# Shaping a minibinder against L-rhamnose mutarotase

Our target is a bacterial L-rhamnose mutarotase.

Target sequence: MSKIRRFGCVVQVRPEKLEYYKALHANPWPEVNAMIKECNLRNFSIYYKSGLLFSYLEYMGDDYEADQKKMAAHLKTQEWWQETGPCQKSLDGEPDGTLWVEMEEIYHLD

Starting minibinder: DEEVRERLEEVRRRGSLTPEDREFFLRYLERLRDENPDDPFYEAIIESFQFIANKPRSLYFFLYIFEMIYNGGDTPFYF

Folding the sequences together gives this model.
Amino acid sequence: MSKIRRFGCVVQVRPEKLEYYKALHANPWPEVNAMIKECNLRNFSIYYKSGLLFSYLEYMGDDYEADQKKMAAHLKTQEWWQETGPCQKSLDGEPDGTLWVEMEEIYHLD
Amino acid sequence: DEEVRERLEEVRRRGSLTPEDREFFLRYLERLRDENPDDPFYEAIIESFQFIANKPRSLYFFLYIFEMIYNGGDTPFYF
């Protein structure tokens, strides 16, 4: 029986890249959206405030590692990450090159 | 595995990939493919690595892939 996994994550956005990052997500690539859905991700939102990007999404699949591998091997998704990755930078205190960091869930109500 | 981890940390600290790093990690991926013949993931990454790794922005793809491999797939999805 699959369980619902909720992910709240955070990363910094480079100030000079913020408008480009927003533009990318205002016109998302259809093949990337399709792969996200194929990997059993749902209710995916990204928010911006004060230099930070916050994401929320839900994983509804049965095999998280297999779905991660599927997404990582998808060529259009790899091209997408080459556009979004340079817009982001690691949180202070994280190793350089570390991007999205999962936050602790401290409250949930269905 | 110690040599791979040390090299990965050096790449992370430096913030760049050298041609020697790319060759080193390509050989590592080929070993993983040979050790895991039933898993199509490694061959797919090798192919991607040859096409995409030559671009200036390939570092983020590289770091995500090897962090995911190192952590056994328990890494947040990147966007």

Every structure and binding effect here is computed rather than measured, and would need confirming at the bench.

## Helix 4 and the tail

We begin with Y60W and L63Y in the binder's helix 4. Relative to the parent sequence, our best design at any given point, the pair is predicted to leave complex formation about the same. Position 60 still lies against target G85, P86 and L99, and position 63 against target G97. The bigger side chains find no new partners, and we keep the parent.

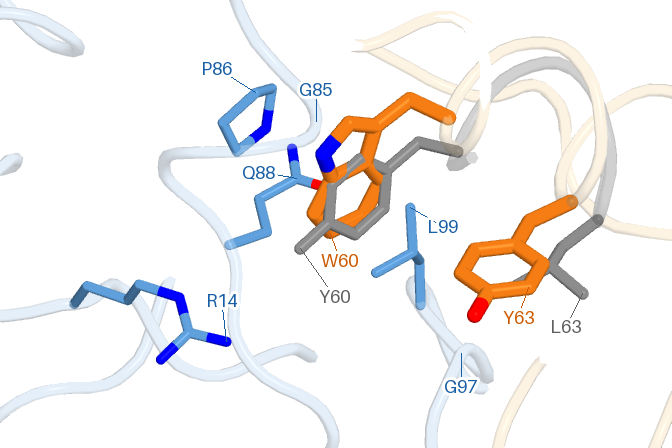
Y60W and L63Y near target G85, P86, G97 and L99, with old side chains gray, new ones orange and target residues blue. Dashes in these pictures mark polar contacts in a single prediction; a bond that most other predictions lack is treated as absent in the text.

Once F77P is introduced in the binder's tail, the modelled interaction persists almost unaltered. Phenylalanine touches target L41, Y64, D67, Q68 and M71, while proline meets target F7, L57 and Y64, and helix 4 loses its contacts from positions 60 and 63 to target L99 and G97. The ring looks dispensable, but the parent stays.

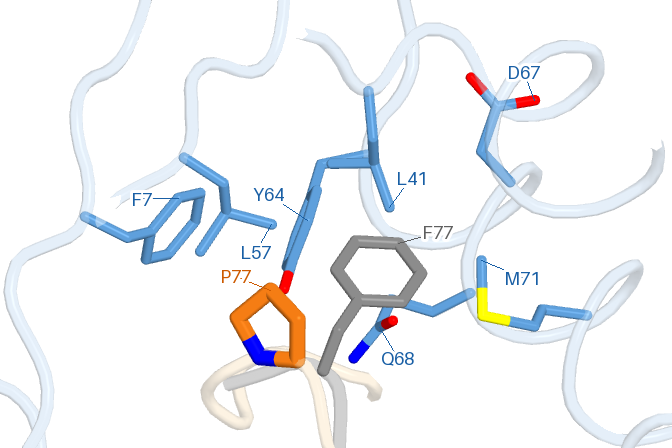
F77P among target F7, L41, L57, Y64 and M71.

## Helices 3 and 4, and the tail beside them

Now, when it comes to A44I with F61L, predicted binding gets better. In helix 3, isoleucine rests on target A73, which alanine only grazed. In helix 4, leucine keeps the contact with target Q78 and adds W81 and Q82. Binder F41 also reaches target A73, and binder Y42 hydrogen-bonds to target K69. Both aliphatic side chains plausibly fit this helical surface more closely, though we cannot divide the credit. We carry both forward.

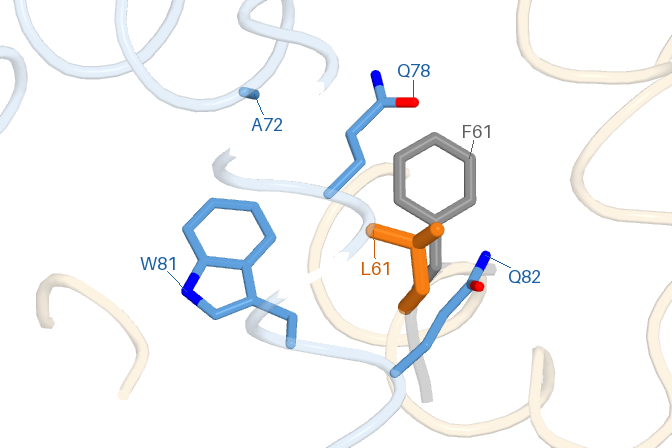
F61L beside target Q78, W81 and Q82.

Following I65A, the complex is predicted to be far less stable. Binder I65 only brushes target A72 and Q78, yet with alanine the binder cannot be placed reliably. Perhaps the isoleucine supports the binder's own helices. We keep it.

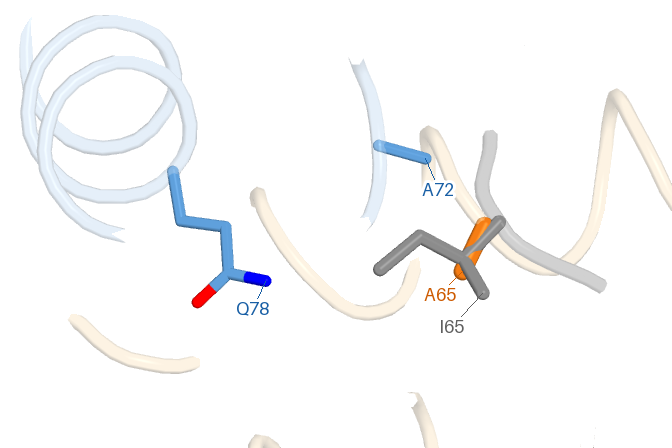
I65A near target A72 and Q78.

Basically, F79Y pushes predicted binding nowhere. The binder's terminal ring stays on target F44 and trades L57 for I46 and W100. Its backbone keeps a hydrogen bond to target Q88 and loses one to T84. Either aromatic seems acceptable, and phenylalanine stays.

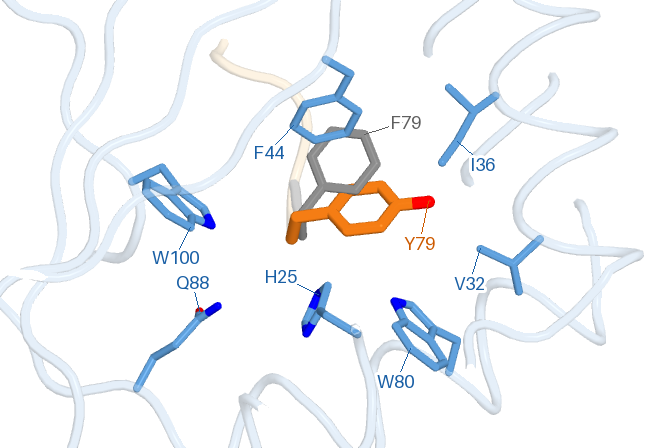
F79Y among target I36, F44, Q88 and W100.

Relative to the parent sequence, I45Q with M68I seems, in the prediction, to disfavor complex formation. Binder position 45 goes from light contact to hydrogen bonds with target Q78 and the A72 backbone. Meanwhile, position 68 loosens its hold on target Q68 and K69, and binder F41 leaves target A73. Either mutation could be responsible, and we take neither.

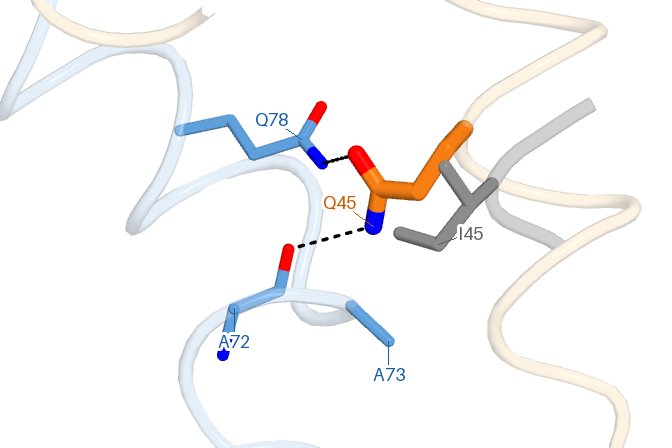
I45Q beside target A72, A73 and Q78.

Once P76Q is introduced, the computed interaction holds roughly steady. Both residues merely skim target C9, Y64, Q68, W100 and E102, so this side chain probably contributes little here. Proline remains.

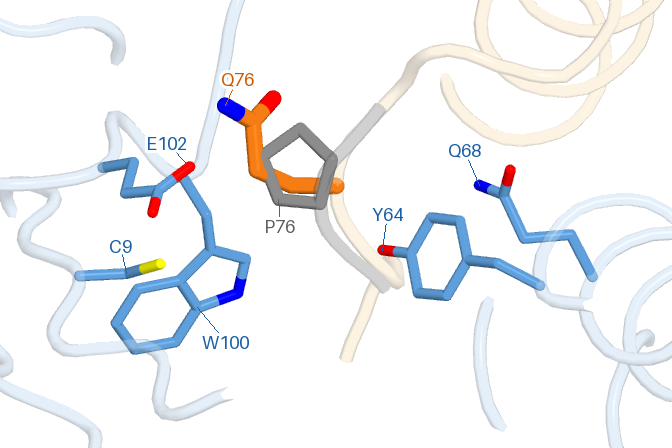
P76Q near target C9, W100 and E102.

## Helix 1 and the target loop

Now, when it comes to R12G, modelled binding gets better. The binder's arginine lay against target P95, D96 and G97, whereas glycine hardly reaches the latter two. The contacts do not explain the gain, although a bulky side chain may have been awkward beside this loop. G12 joins the parent sequence.

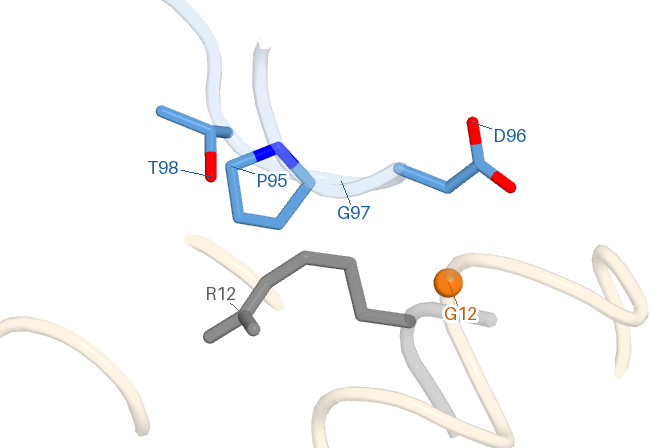
R12G beside target P95, D96 and G97.

## The tail and the patch around target K69

Following M68I and F77L together, the predicted complex is less stable. Binder I68 keeps target Q68 but loses K69. Binder L77 touches target L41 and L57, giving up the ring's contacts with target Y64, D67, Q68 and M71. Binder F41 again leaves target A73. Thinner packing at either site could explain the result, and we drop both mutations.

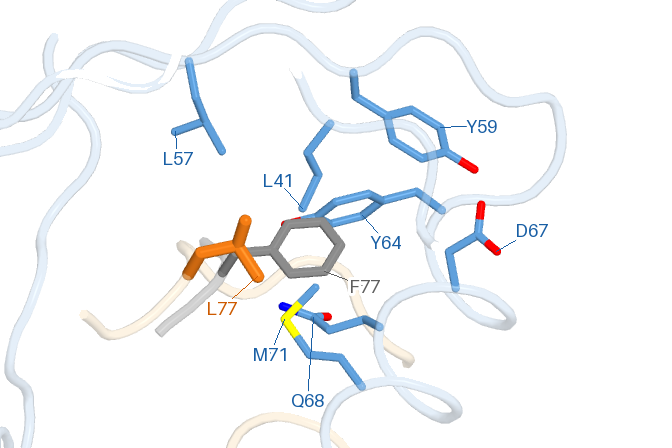
F77L among target L41, L57, Y64 and M71.

Basically, Y78P pushes predicted binding upward. Tyrosine covered target W81, L99 and W100. Proline keeps only W81, and the backbone hydrogen bond moves from target W81 to T84. Elsewhere, binder F51 gains target Q78, E79 and Q82, while binder T75 loses hydrogen bonds to target Y64 and Q68. Proline restricts the backbone, so it may set the tail in a useful shape. We carry it forward.

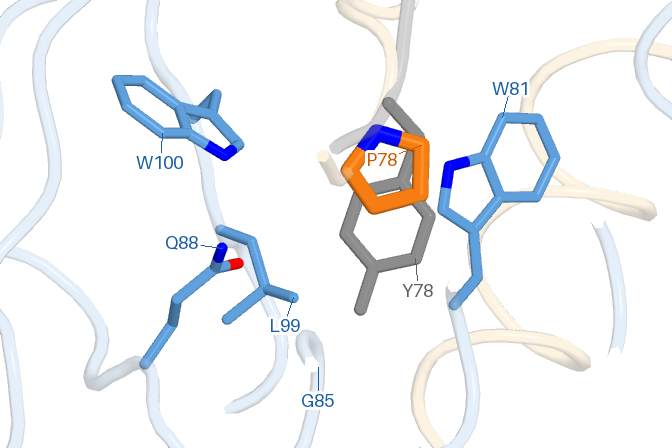
Y78P beside target W81, L99 and W100.

Relative to this new parent, I45Q alone is predicted to disfavor complex formation. Where isoleucine brushed target A72, A73 and Q78, glutamine again hydrogen-bonds to Q78 and the A72 backbone. An amide must shed water to make such bonds, and these may not repay that cost. We keep isoleucine.

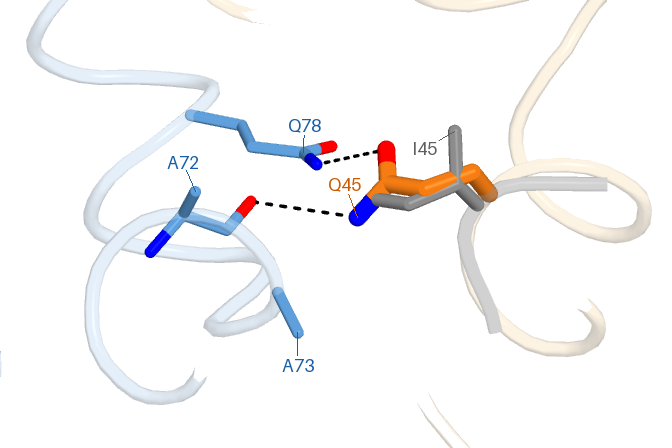
I45Q near target A72, A73 and Q78.

Once F41E is introduced, the modelled interaction weakens sharply. The binder's phenylalanine spans target K69, A72 and A73, and with glutamate no dependable bound arrangement emerges. You might expect an acid to suit a lysine, but two alanines and the lysine's hydrocarbon stem probably call for a nonpolar partner. F41 stays.

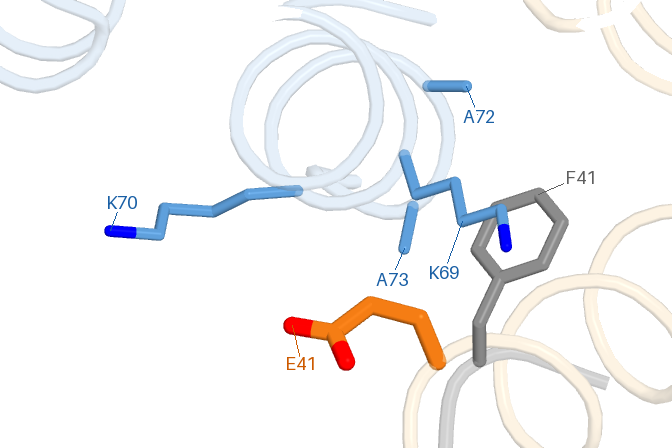
F41E beside target K69, A72 and A73.

Following T75A with P78A, the computed complex is less stable. Binder position 75, previously just grazing target Q68, makes backbone hydrogen bonds to target Y64 and Q68. Binder A78 still touches target W81, but its backbone bond returns from T84 to W81, and binder F79 shifts partners. This resembles the tail before proline arrived, which fits a role for backbone shape without isolating it. We discard the pair.

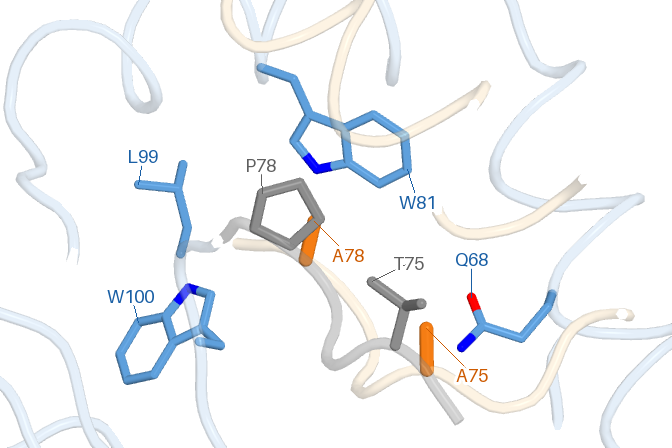
T75A and P78A near target Q68, W81, L99 and W100.

Now, when it comes to M68I alone, predicted binding gets much worse. Position 68 keeps target Q68 and loses K69, binder F41 comes off target A72 and A73, and binder Y42 loses its hydrogen bond to target K69. Every round containing this mutation has gone against it, suggesting that branched isoleucine cannot match methionine's flexible reach. Methionine stays.

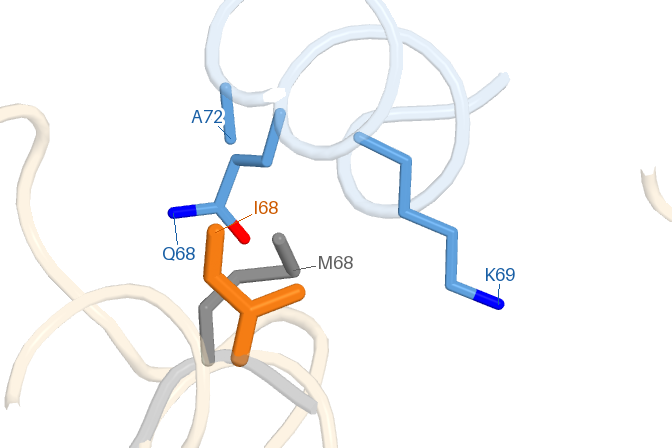
M68I beside target Q68, K69 and A72.

Basically, F41Y pushes computed binding steeply downward. The ring keeps target K69 and A73 but loses A72. Binder L61 also loses target Q82, and binder P78 its bond to target T84, though binder Y60 gains one to target R14. We have added only a hydroxyl, so, taken with glutamate, this suggests a site intolerant of polar groups. We retain phenylalanine.

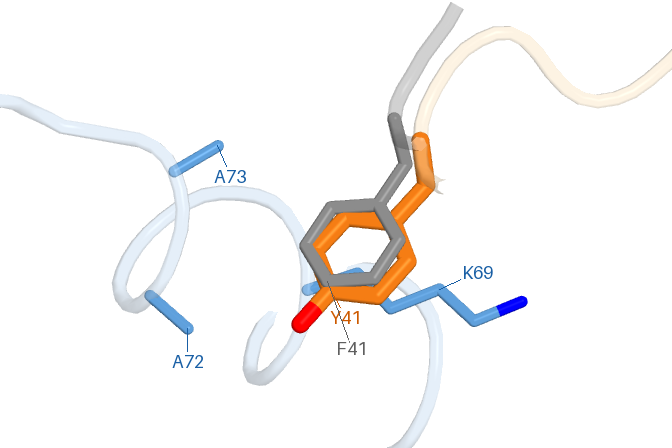
F41Y against target K69, A72 and A73.

## Around target G97 and W81

Relative to the parent sequence, P56E with E67K is predicted to leave complex formation essentially unaffected. Binder position 56 has no lasting target contact either way. Position 67 had none, and now hydrogen-bonds to the backbone of target G97. That bond may be too exposed to water to matter, and the parent stands.

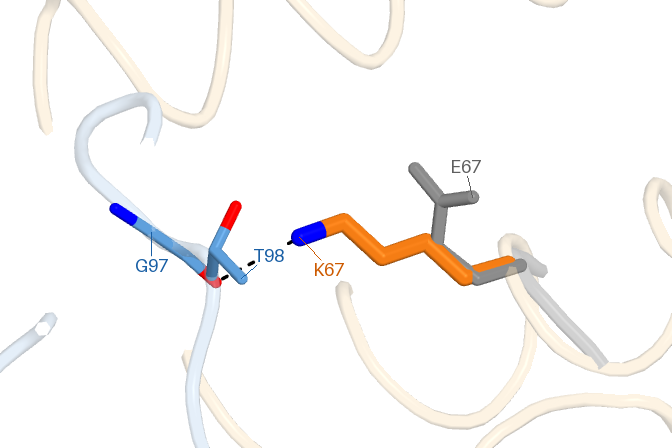
E67K near target G97 and T98.

Once F51R and F77P are introduced, the predicted interaction strengthens. Binder F51 touched target L75, Q78, E79 and Q82, while arginine only skims L75. Binder P77 keeps target W81 and gives up L41, Y64, Q68 and M71. New hydrogen bonds link binder S48 to target Q78, and the binder's P78 backbone to target Q88. Consecutive prolines may stiffen the tail helpfully. But F77P alone was neutral in an earlier parent, so we cannot assign the credit. Both go forward.

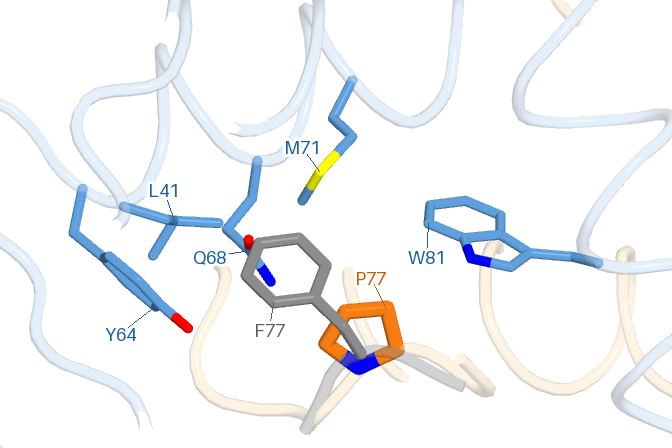
F77P among target L41, Y64, Q68, M71 and W81.

Now, when it comes to the binder's Y64Q, modelled binding gets worse. Tyrosine hydrogen-bonds to target Q68 and leans on W81, whereas glutamine touches target L99 instead. In the binder's tail, P77 leaves target W81, and P78 loses its bonds to target T84 and Q88. The aromatic ring may help seat the tail, and we keep it.

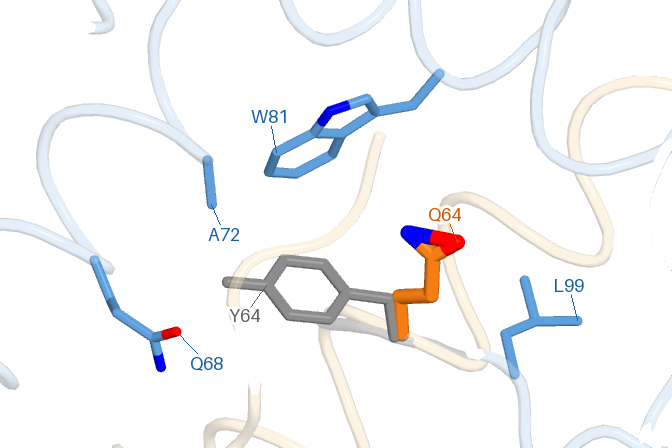
Y64Q near target Q68, W81 and L99.

Following L63V, the complex is predicted to be about equally stable. Valine settles against target G97, which leucine scarcely reached, and binder Y60 and E67 gain hydrogen bonds to target R14 and T98, respectively. As with tyrosine earlier, position 63 seems tolerant. We leave the parent unchanged.

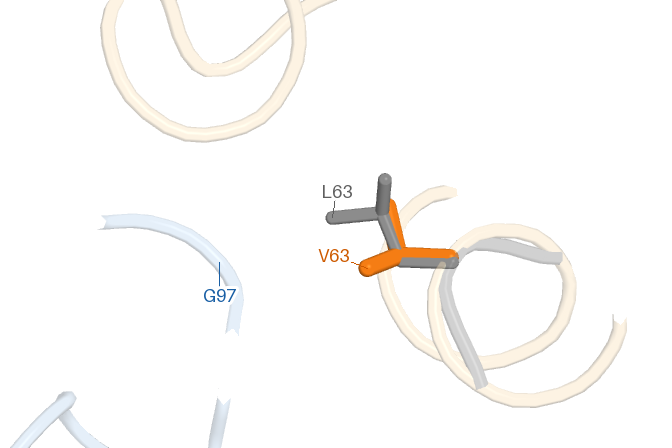
L63V beside target G97.

## The whole interface

Our best design carries R12G, A44I, F51R, F61L, F77P and Y78P. It is predicted to bind far better than the start, with a confidently modelled interface.

Final sequence: DEEVRERLEEVGRRGSLTPEDREFFLRYLERLRDENPDDPFYEIIIESFQRIANKPRSLYLFLYIFEMIYNGGDTPPPF

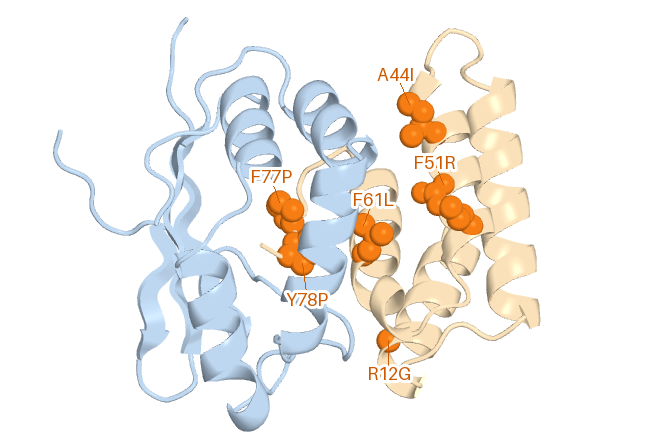
The final complex, with the target pale blue, the binder pale orange and side chains that differ from the start as orange spheres.

So what does this target want? Over target Q68, K69, A72 and A73, the predictions favor nonpolar side chains of particular shapes: phenylalanine at binder position 41 and flexible methionine at 68. They favor the aliphatic pair I44 and L61 on the binder, and a tyrosine at 64 that bridges target Q68 and W81. Binder D39 and R57 form salt bridges to target K69 and E83, respectively, though no round tests them.

In the binder's tail, the predictions favor proline at 78, lying on target W81 with its backbone bonded to T84 and Q88, followed by an aromatic residue at 79. They also favor binder P77 together with R51, and glycine over arginine at 12.

They argue against glutamate or tyrosine at binder position 41, isoleucine at 68 and glutamine at 64. They also favor keeping binder I45 and I65, however lightly these touch the target. Throughout, an extra hydrogen bond is by itself a poor guide to better predicted binding.